# Minibinder substitutions against a Knr4/Smi1-like protein

The target was a Knr4/Smi1-like domain-containing protein from Streptomycetaceae.

Target sequence: MIENMLPFLGRPTLNNNIEEDWEEFETNFQIALPHDYKTFTSAYGPGQVRGHVIFFHPKAPRESESLSLSHEIEETADSYRDIRALDPSLVPWPIYPEPGWLIPIAREIRGDQLLLRVGATGTSNPSLILDWHHGWHEYSMSFTEFMEAGLSGTLDPPFFFAETNPGVAGFFRLGRVES

Starting binder: MKKLFEDPNFDFKKYRREVKKIFLAVYLFAKETGLSKELFRKLYYLAVDVLIENVLKNDIDVEIEYNGKGLLFIIMPKRTIIFNFSKGKIIVFR

Backbone model:
Amino acid sequence: MIENMLPFLGRPTLNNNIEEDWEEFETNFQIALPHDYKTFTSAYGPGQVRGHVIFFHPKAPRESESLSLSHEIEETADSYRDIRALDPSLVPWPIYPEPGWLIPIAREIRGDQLLLRVGATGTSNPSLILDWHHGWHEYSMSFTEFMEAGLSGTLDPPFFFAETNPGVAGFFRLGRVES
Amino acid sequence: MKKLFEDPNFDFKKYRREVKKIFLAVYLFAKETGLSKELFRKLYYLAVDVLIENVLKNDIDVEIEYNGKGLLFIIMPKRTIIFNFSKGKIIVFR
Repeated sequence: MIENMLPFLGRPTLNNNIEEDWEEFETNFQIALPHDYKTFTSAYGPGQVRGHVIFFHPKAPRESESLSLSHEIEETADSYRDIRALDPSLVPWPIYPEPGWLIPIAREIRGDQLLLRVGATGTSNPSLILDWHHGWHEYSMSFTEFMEAGLSGTLDPPFFFAETNPGVAGFFRLGRVES
Repeated sequence: MKKLFEDPNFDFKKYRREVKKIFLAVYLFAKETGLSKELFRKLYYLAVDVLIENVLKNDIDVEIEYNGKGLLFIIMPKRTIIFNFSKGKIIVFR
């Protein structure tokens, strides 16, 4: 729930309609994303957390390469194909558009990547996958649980830097979104 | 850490490409020398931190080259930084 993130990120400033943000995107990519992730993204918009992690948005224009979720999906797939061609063991996951591809939802400035693994119909809850350069880690939790644990410093392995400046809002919205 | 993503003139696509070159360079070095996971991560993050620091202080016209033998070249218009993976050492040329 967004309420659990307010102490860490402050109040969201975009507050877009979820269906307007996501309907075309989910149709185009033939996926169904977790409601809590969509709620977060439509409320906060594209932006950065603690100066080092960027979250993408489905309505950020593709020209905004650091903000566009559609662009990030394609760039991540291209990069993973190159790496898999070099050494298949480095990318043991399906790569967009292969069935079961992981949705890249955030990127850390030093290159670590956070991806969503959505369950197939009739499977358990979605999980988050960390590309951690020395392998991969799966967090068996909801997006909301991940964000709470990550921002509060209880996540193992960690993803966000520890907050050292409590008077500063934790989420800084970037760029524009298309209507 | 600087608010790198806030700069509208920042070439994010080029940055991603250069970070990938660093990853591949450390991977190739680790494959040849048998680096531990801890040393892999240390070399990777040190090299990426050097890239980030120099991108913030210089224009974004950076090229990464790896010589295949433990030397990573960060080439900019007015200087080249060399990161020696075997020694964990940085040399600046102007």

All structures and binding changes below were predicted by computer, and none was measured.

## Helices 2 and 3 and the target's His133 loop

Step 1 combined Arg16→Leu, Tyr44→Lys and Val62→Met and was predicted to diminish binding. Leu16 lay against target Arg107 but gave up arginine's salt bridge to target Glu72. Lys44 traded tyrosine's packing and hydrogen bonds at target Arg110 and His133 for a salt bridge to Asp112 and a hydrogen bond to the Trp132 backbone. Position 62 stayed off the interface. The starting design remained the parent.

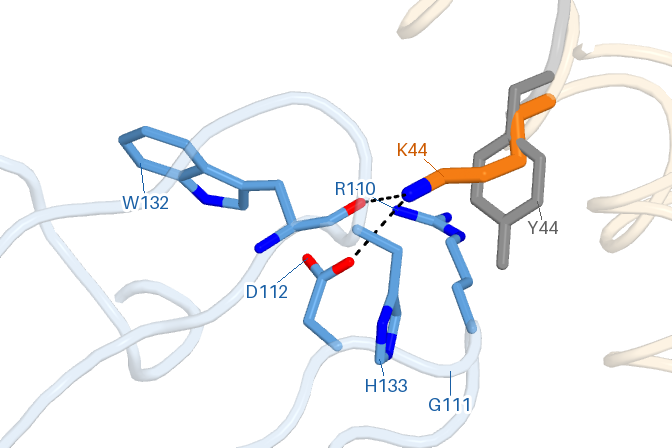
Tyr44→Lys near target Arg110, Asp112, Trp132 and His133, with the old side chain gray, the new one orange and target residues blue. Only one of the repeated predictions is pictured each time, with dashes for its possible hydrogen bonds; the text goes by what most predictions agree on, which may be fewer bonds.

In step 2, Glu6→Ala, Lys37→Phe and Glu38→Ser left predicted binding about the same. Phe37 extended lysine's contact with target His134 to Trp132 and Gly135, while Ala6, in helix 1, lost target Phe172. Neither residue at position 38 engaged the target. Gain and loss may have cancelled, and the parent stayed.

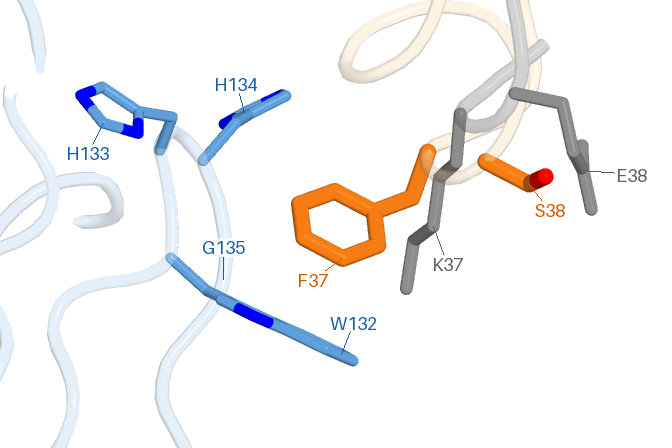
Lys37→Phe and Glu38→Ser beside target Trp132, His133, His134 and Gly135.

With Arg16→Pro, Lys20→Phe and Phe40→Tyr, step 3 was predicted to bind far worse. The complex could not be placed reliably, so the new contacts were unknown. The substitutions removed the partners of target Glu72 and Asp82, and proline, lacking a backbone NH, may have disrupted helix 2. All were dropped.

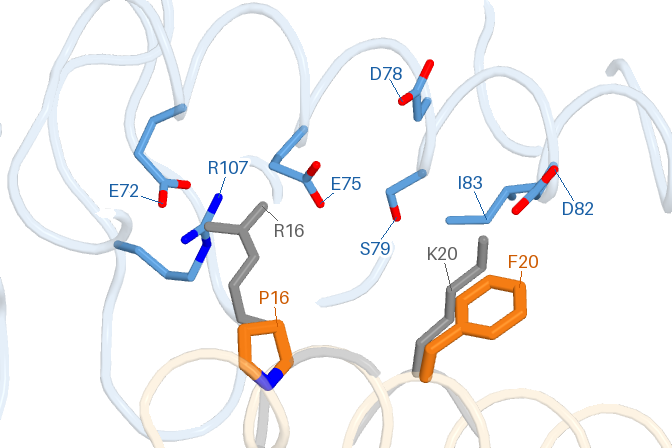
Lys20→Phe and Arg16→Pro with target Glu72, Asp82 and Arg107.

Step 4 introduced Leu4→Val, Glu6→Thr and Phe23→Leu, and predicted binding hardly moved. Val4 lost target Ile109, Thr6 lost Phe172, and the smaller Leu23 kept His133 but not Ile83. Binder Tyr27 picked up target Ile83 while releasing Asp87, perhaps compensating in part. The parent was retained.

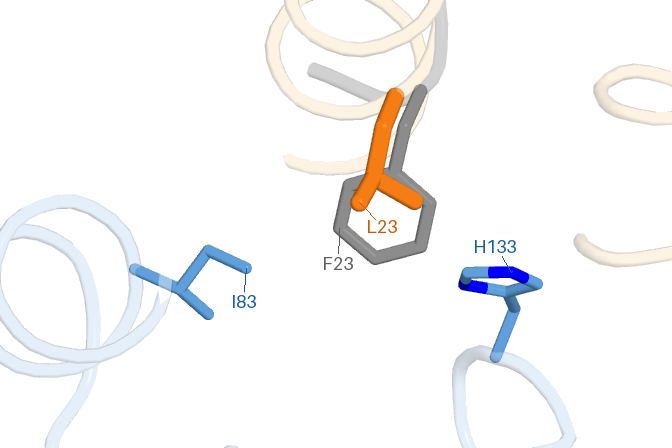
Phe23→Leu next to target Ile83 and His133.

The step 5 set, Tyr15→Ala, Phe40→Gln and Tyr44→Leu, was predicted to bind worse. Ala15 lost both packing and a backbone hydrogen bond at target Ile109, Gln40 left His134, and Leu44 kept only packing on His133. The binder shifted, plausibly because three aromatic contacts were stripped together, and the set was discarded.

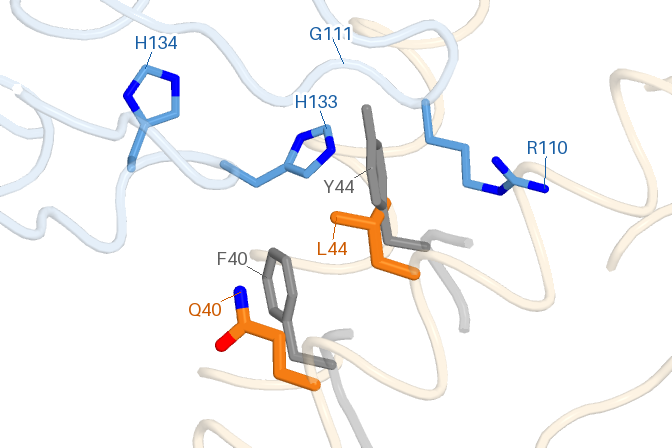
Tyr44→Leu and Phe40→Gln near target Arg110, His133 and His134.

Step 6, comprising Lys20→Asp, Phe23→Ile and Tyr44→Lys, was predicted to boost binding. In a shifted pose, position 20 exchanged its salt bridge with target Asp82 for one with Arg107, although Asp20 also lay near the like-charged Glu75. Ile23 packed on target Gly111 and His133 instead of Ile83 and His133. Lys44 again reached target Asp112 and the Trp132 backbone. Because it had also appeared in step 1, its value probably depended on the accompanying substitutions. This design became the parent.

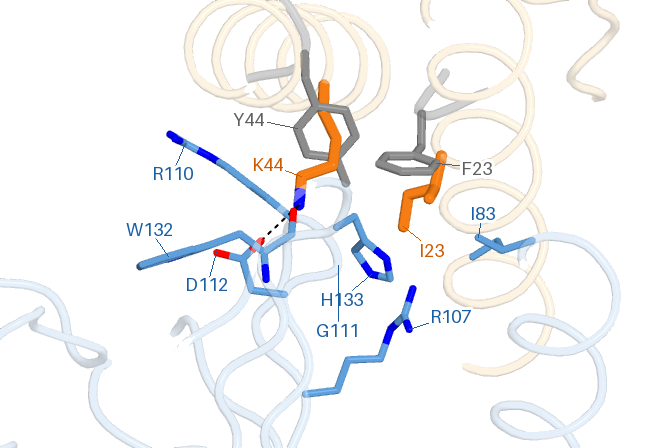
Tyr44→Lys and Phe23→Ile among target Ile83, Gly111, Asp112, Trp132 and His133.

Step 7 made Lys3→Leu, Leu24→Ile and Lys44→Phe and was predicted to bind far worse. Phe44 rested on target His133 but could supply neither lysine's salt bridge nor its hydrogen bond, a likely cost. Ile24 touched target Ile83 instead of Asp82 and Leu86, and Leu3 added a contact with Gln48. None was kept.

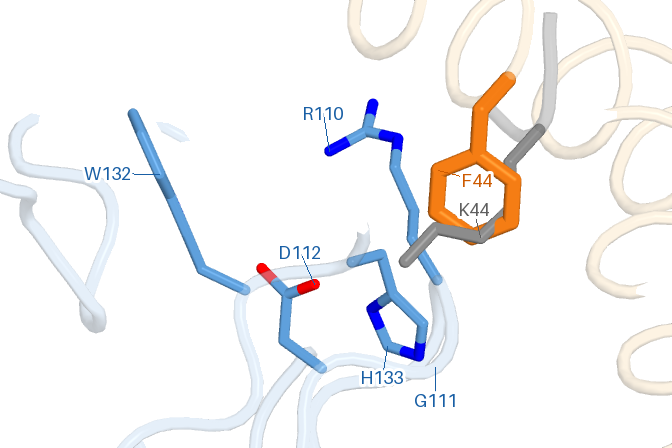
Lys44→Phe facing target Asp112, Trp132 and His133.

Arg16→Gln, Leu28→Arg and Phe40→Ala formed step 8, which was predicted to bind better. Gln16 lost arginine's links to target Glu72, Glu75 and Thr76 but still packed on Arg107, now without charge repulsion. Arg28 preserved the contact with target Leu86. Ala40 kept target His134 and released His133, and its small size may have let binder Val26 and Arg41 make their new contacts with His134. The contributions could not be separated, and all three passed into the new parent.

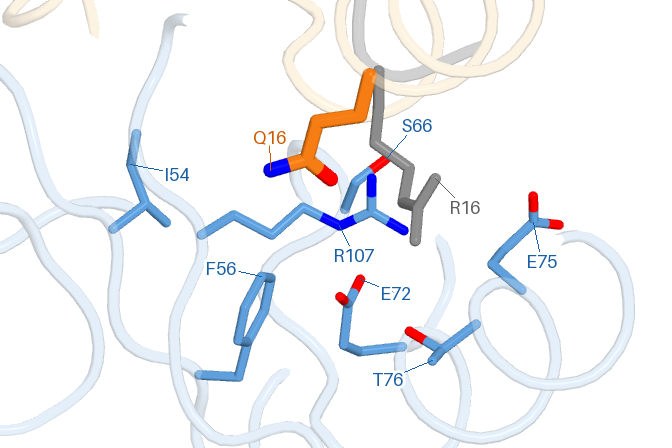
Arg16→Gln with target Glu72, Glu75, Thr76 and Arg107.

## The binder's N-terminal region

Step 9 tried Lys3→Asn, Phe12→Leu and Ala25→Gly and was predicted to diminish binding. Leu12 touched target Ser66 in place of the hydrophobic Ile54 and Leu174, and Asn3 only grazed Gln48 and Gly51. Position 25 had no lasting contact either way, but glycine may have loosened helix 2. The parent stayed.

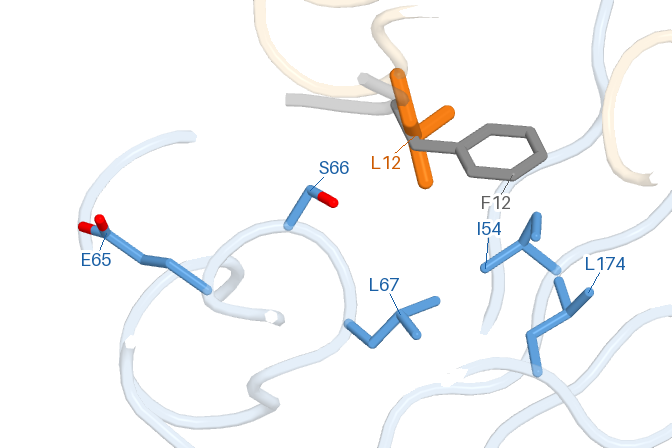
Phe12→Leu near target Ile54, Ser66 and Leu174.

Step 10 altered helix 1 with Lys2→Val, Phe5→His and Glu6→Leu, and the design was predicted to bind worse. The more polar His5 lost phenylalanine's packing on target Ile109 and its backbone hydrogen bond to Gln48. Val2 left target Pro166 and Val168 for a backbone hydrogen bond to Arg110, while Leu6 merely brushed Phe172 and its surroundings. Weaker anchoring of this helix was a plausible cause, and the set was dropped.

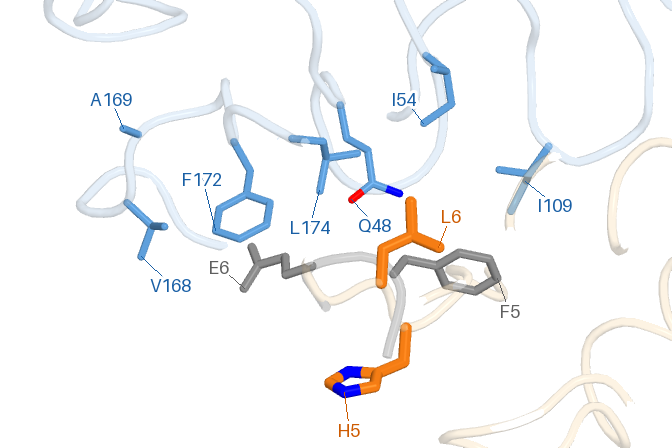
Glu6→Leu and Phe5→His with target Gln48, Ile109 and Phe172.

For step 11, Lys2→Glu, Arg17→Gln and Lys31→Met were predicted to diminish binding. The two lysines had donated hydrogen bonds to the target backbone at Pro166 and Leu86, which neither new side chain could do. Glu2 also lost target Val168, whereas Met31 still packed on Leu86. Position 17 remained marginal. The parent was unchanged.

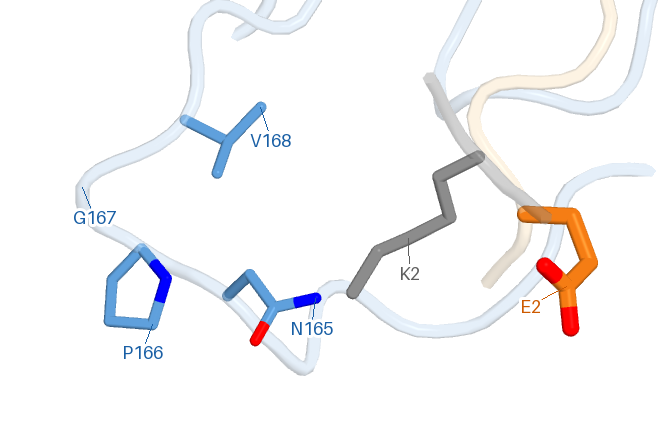
Lys2→Glu beside target Pro166, Gly167 and Val168.

Predicted binding held roughly level in step 12, with Phe5→Leu, Phe12→Leu and Arg41→Lys. Leu5 moved from target Ile109 to pack on Gln48 and Ile54. Leu12 lost target Leu174 and gained Ser66 but, unlike in step 9, kept Ile54. Lys41 held target Trp132 while losing His134. These conservative substitutions seemed tolerated but were not adopted.

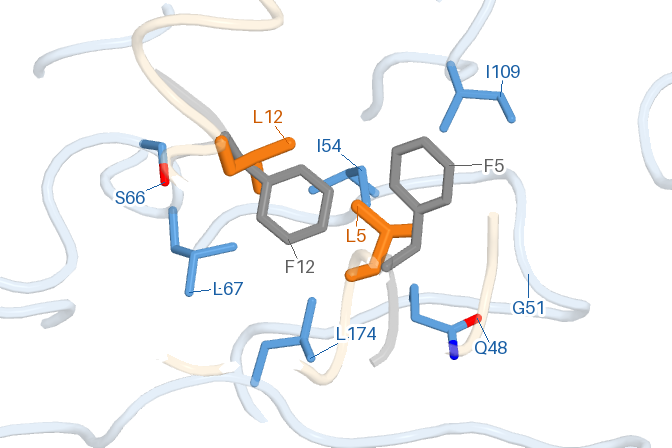
Phe5→Leu and Phe12→Leu near target Gln48, Ile54, Ser66 and Ile109.

## Around target Ile83, Asp112 and His134

Step 13 brought Lys2→Gln, Asp20→Ala and Tyr27→Lys and was predicted to bind worse. Ala20 forfeited the salt bridge to target Arg107. Lys27 kept tyrosine's packing partners and added a hydrogen bond to the target's His133 backbone, but put a charge beside hydrophobic Ile83 and Leu90. Either could explain the decline. Gln2 traded target Pro166 for Gln48 and Gly51. The parent stood.

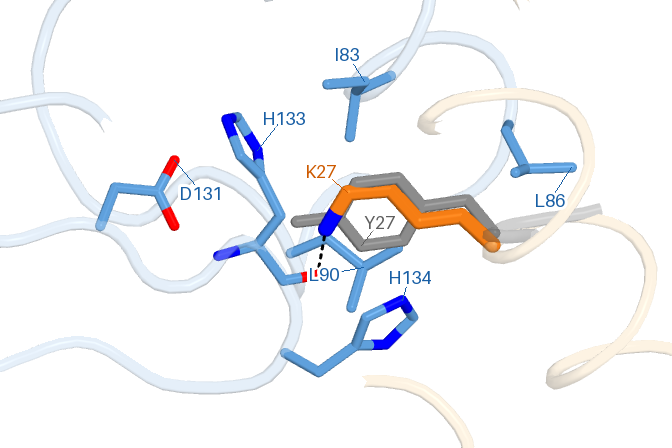
Tyr27→Lys among target Ile83, Leu90, His133 and His134.

Leu24→Val, Ala30→Met and Tyr45→Phe, in step 14, were predicted to diminish binding sharply. The shorter Val24 no longer reached target Asp82, Ile83 or Leu86. Phe45 stayed on target Arg110 but lacked the hydroxyl that had bonded to Asp112. Packing of Met30 on target His134 and a new salt bridge from binder Arg41 to Asp112 apparently did not compensate, and the set was rejected.

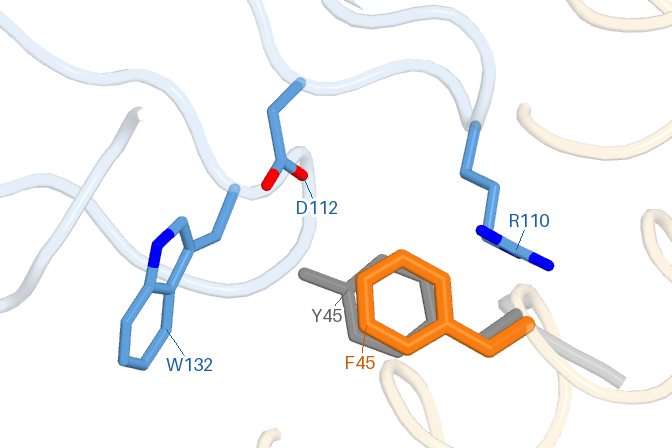
Tyr45→Phe with target Arg110, Asp112 and Trp132.

Step 15 combined Lys2→Gln, Val26→Ile and Ala40→Arg, with essentially no change in predicted binding. Gln2 and Ile26 both lost steady contact with the target, suggesting that neither position was essential. Arg40 swapped packing on target His134 for a hydrogen bond to the His133 backbone. The parent was kept.

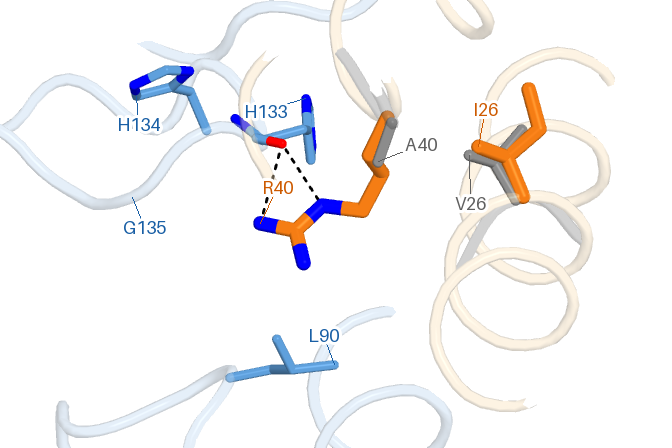
Ala40→Arg and Val26→Ile near target His133 and His134.

## The interface as a whole

The best design came from step 8. It carried Arg16→Gln, Lys20→Asp, Phe23→Ile, Leu28→Arg, Phe40→Ala and Tyr44→Lys, had a confidently modelled interface and was predicted to bind better than the start.

Final binder: MKKLFEDPNFDFKKYQREVDKIILAVYRFAKETGLSKELARKLKYLAVDVLIENVLKNDIDVEIEYNGKGLLFIIMPKRTIIFNFSKGKIIVFR

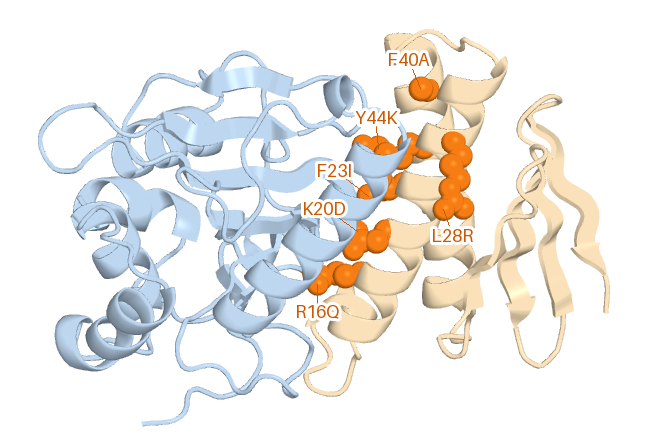
The final complex, with the target pale blue, the binder pale orange and side chains that differ from the start as orange spheres.

Since substitutions always came in groups, the preferences at individual positions were inferences. The predictions favored matching the target's charges: binder Asp20 with neutral Gln16 at target Arg107, binder Asp49 at target Arg110, and binder Lys44 with the Tyr45 hydroxyl at target Asp112. They also favored hydrophobic packing from binder Ile23, Leu24 and Tyr27 across target Ile83, Leu86, Leu90 and His133. Binder Tyr15 held target Ile109, and positions 5 and 12 accepted phenylalanine or leucine near target Ile109 and Ile54. Binder position 40, beside target His134, took alanine or arginine.

The predictions argued against proline or glycine within helix 2, β-branched residues at binder position 24, histidine at 5 and lysine at 27. The largest predicted losses on the improved parents came in sets that both changed Leu24 and removed a binder side chain's polar bond to target Asp112.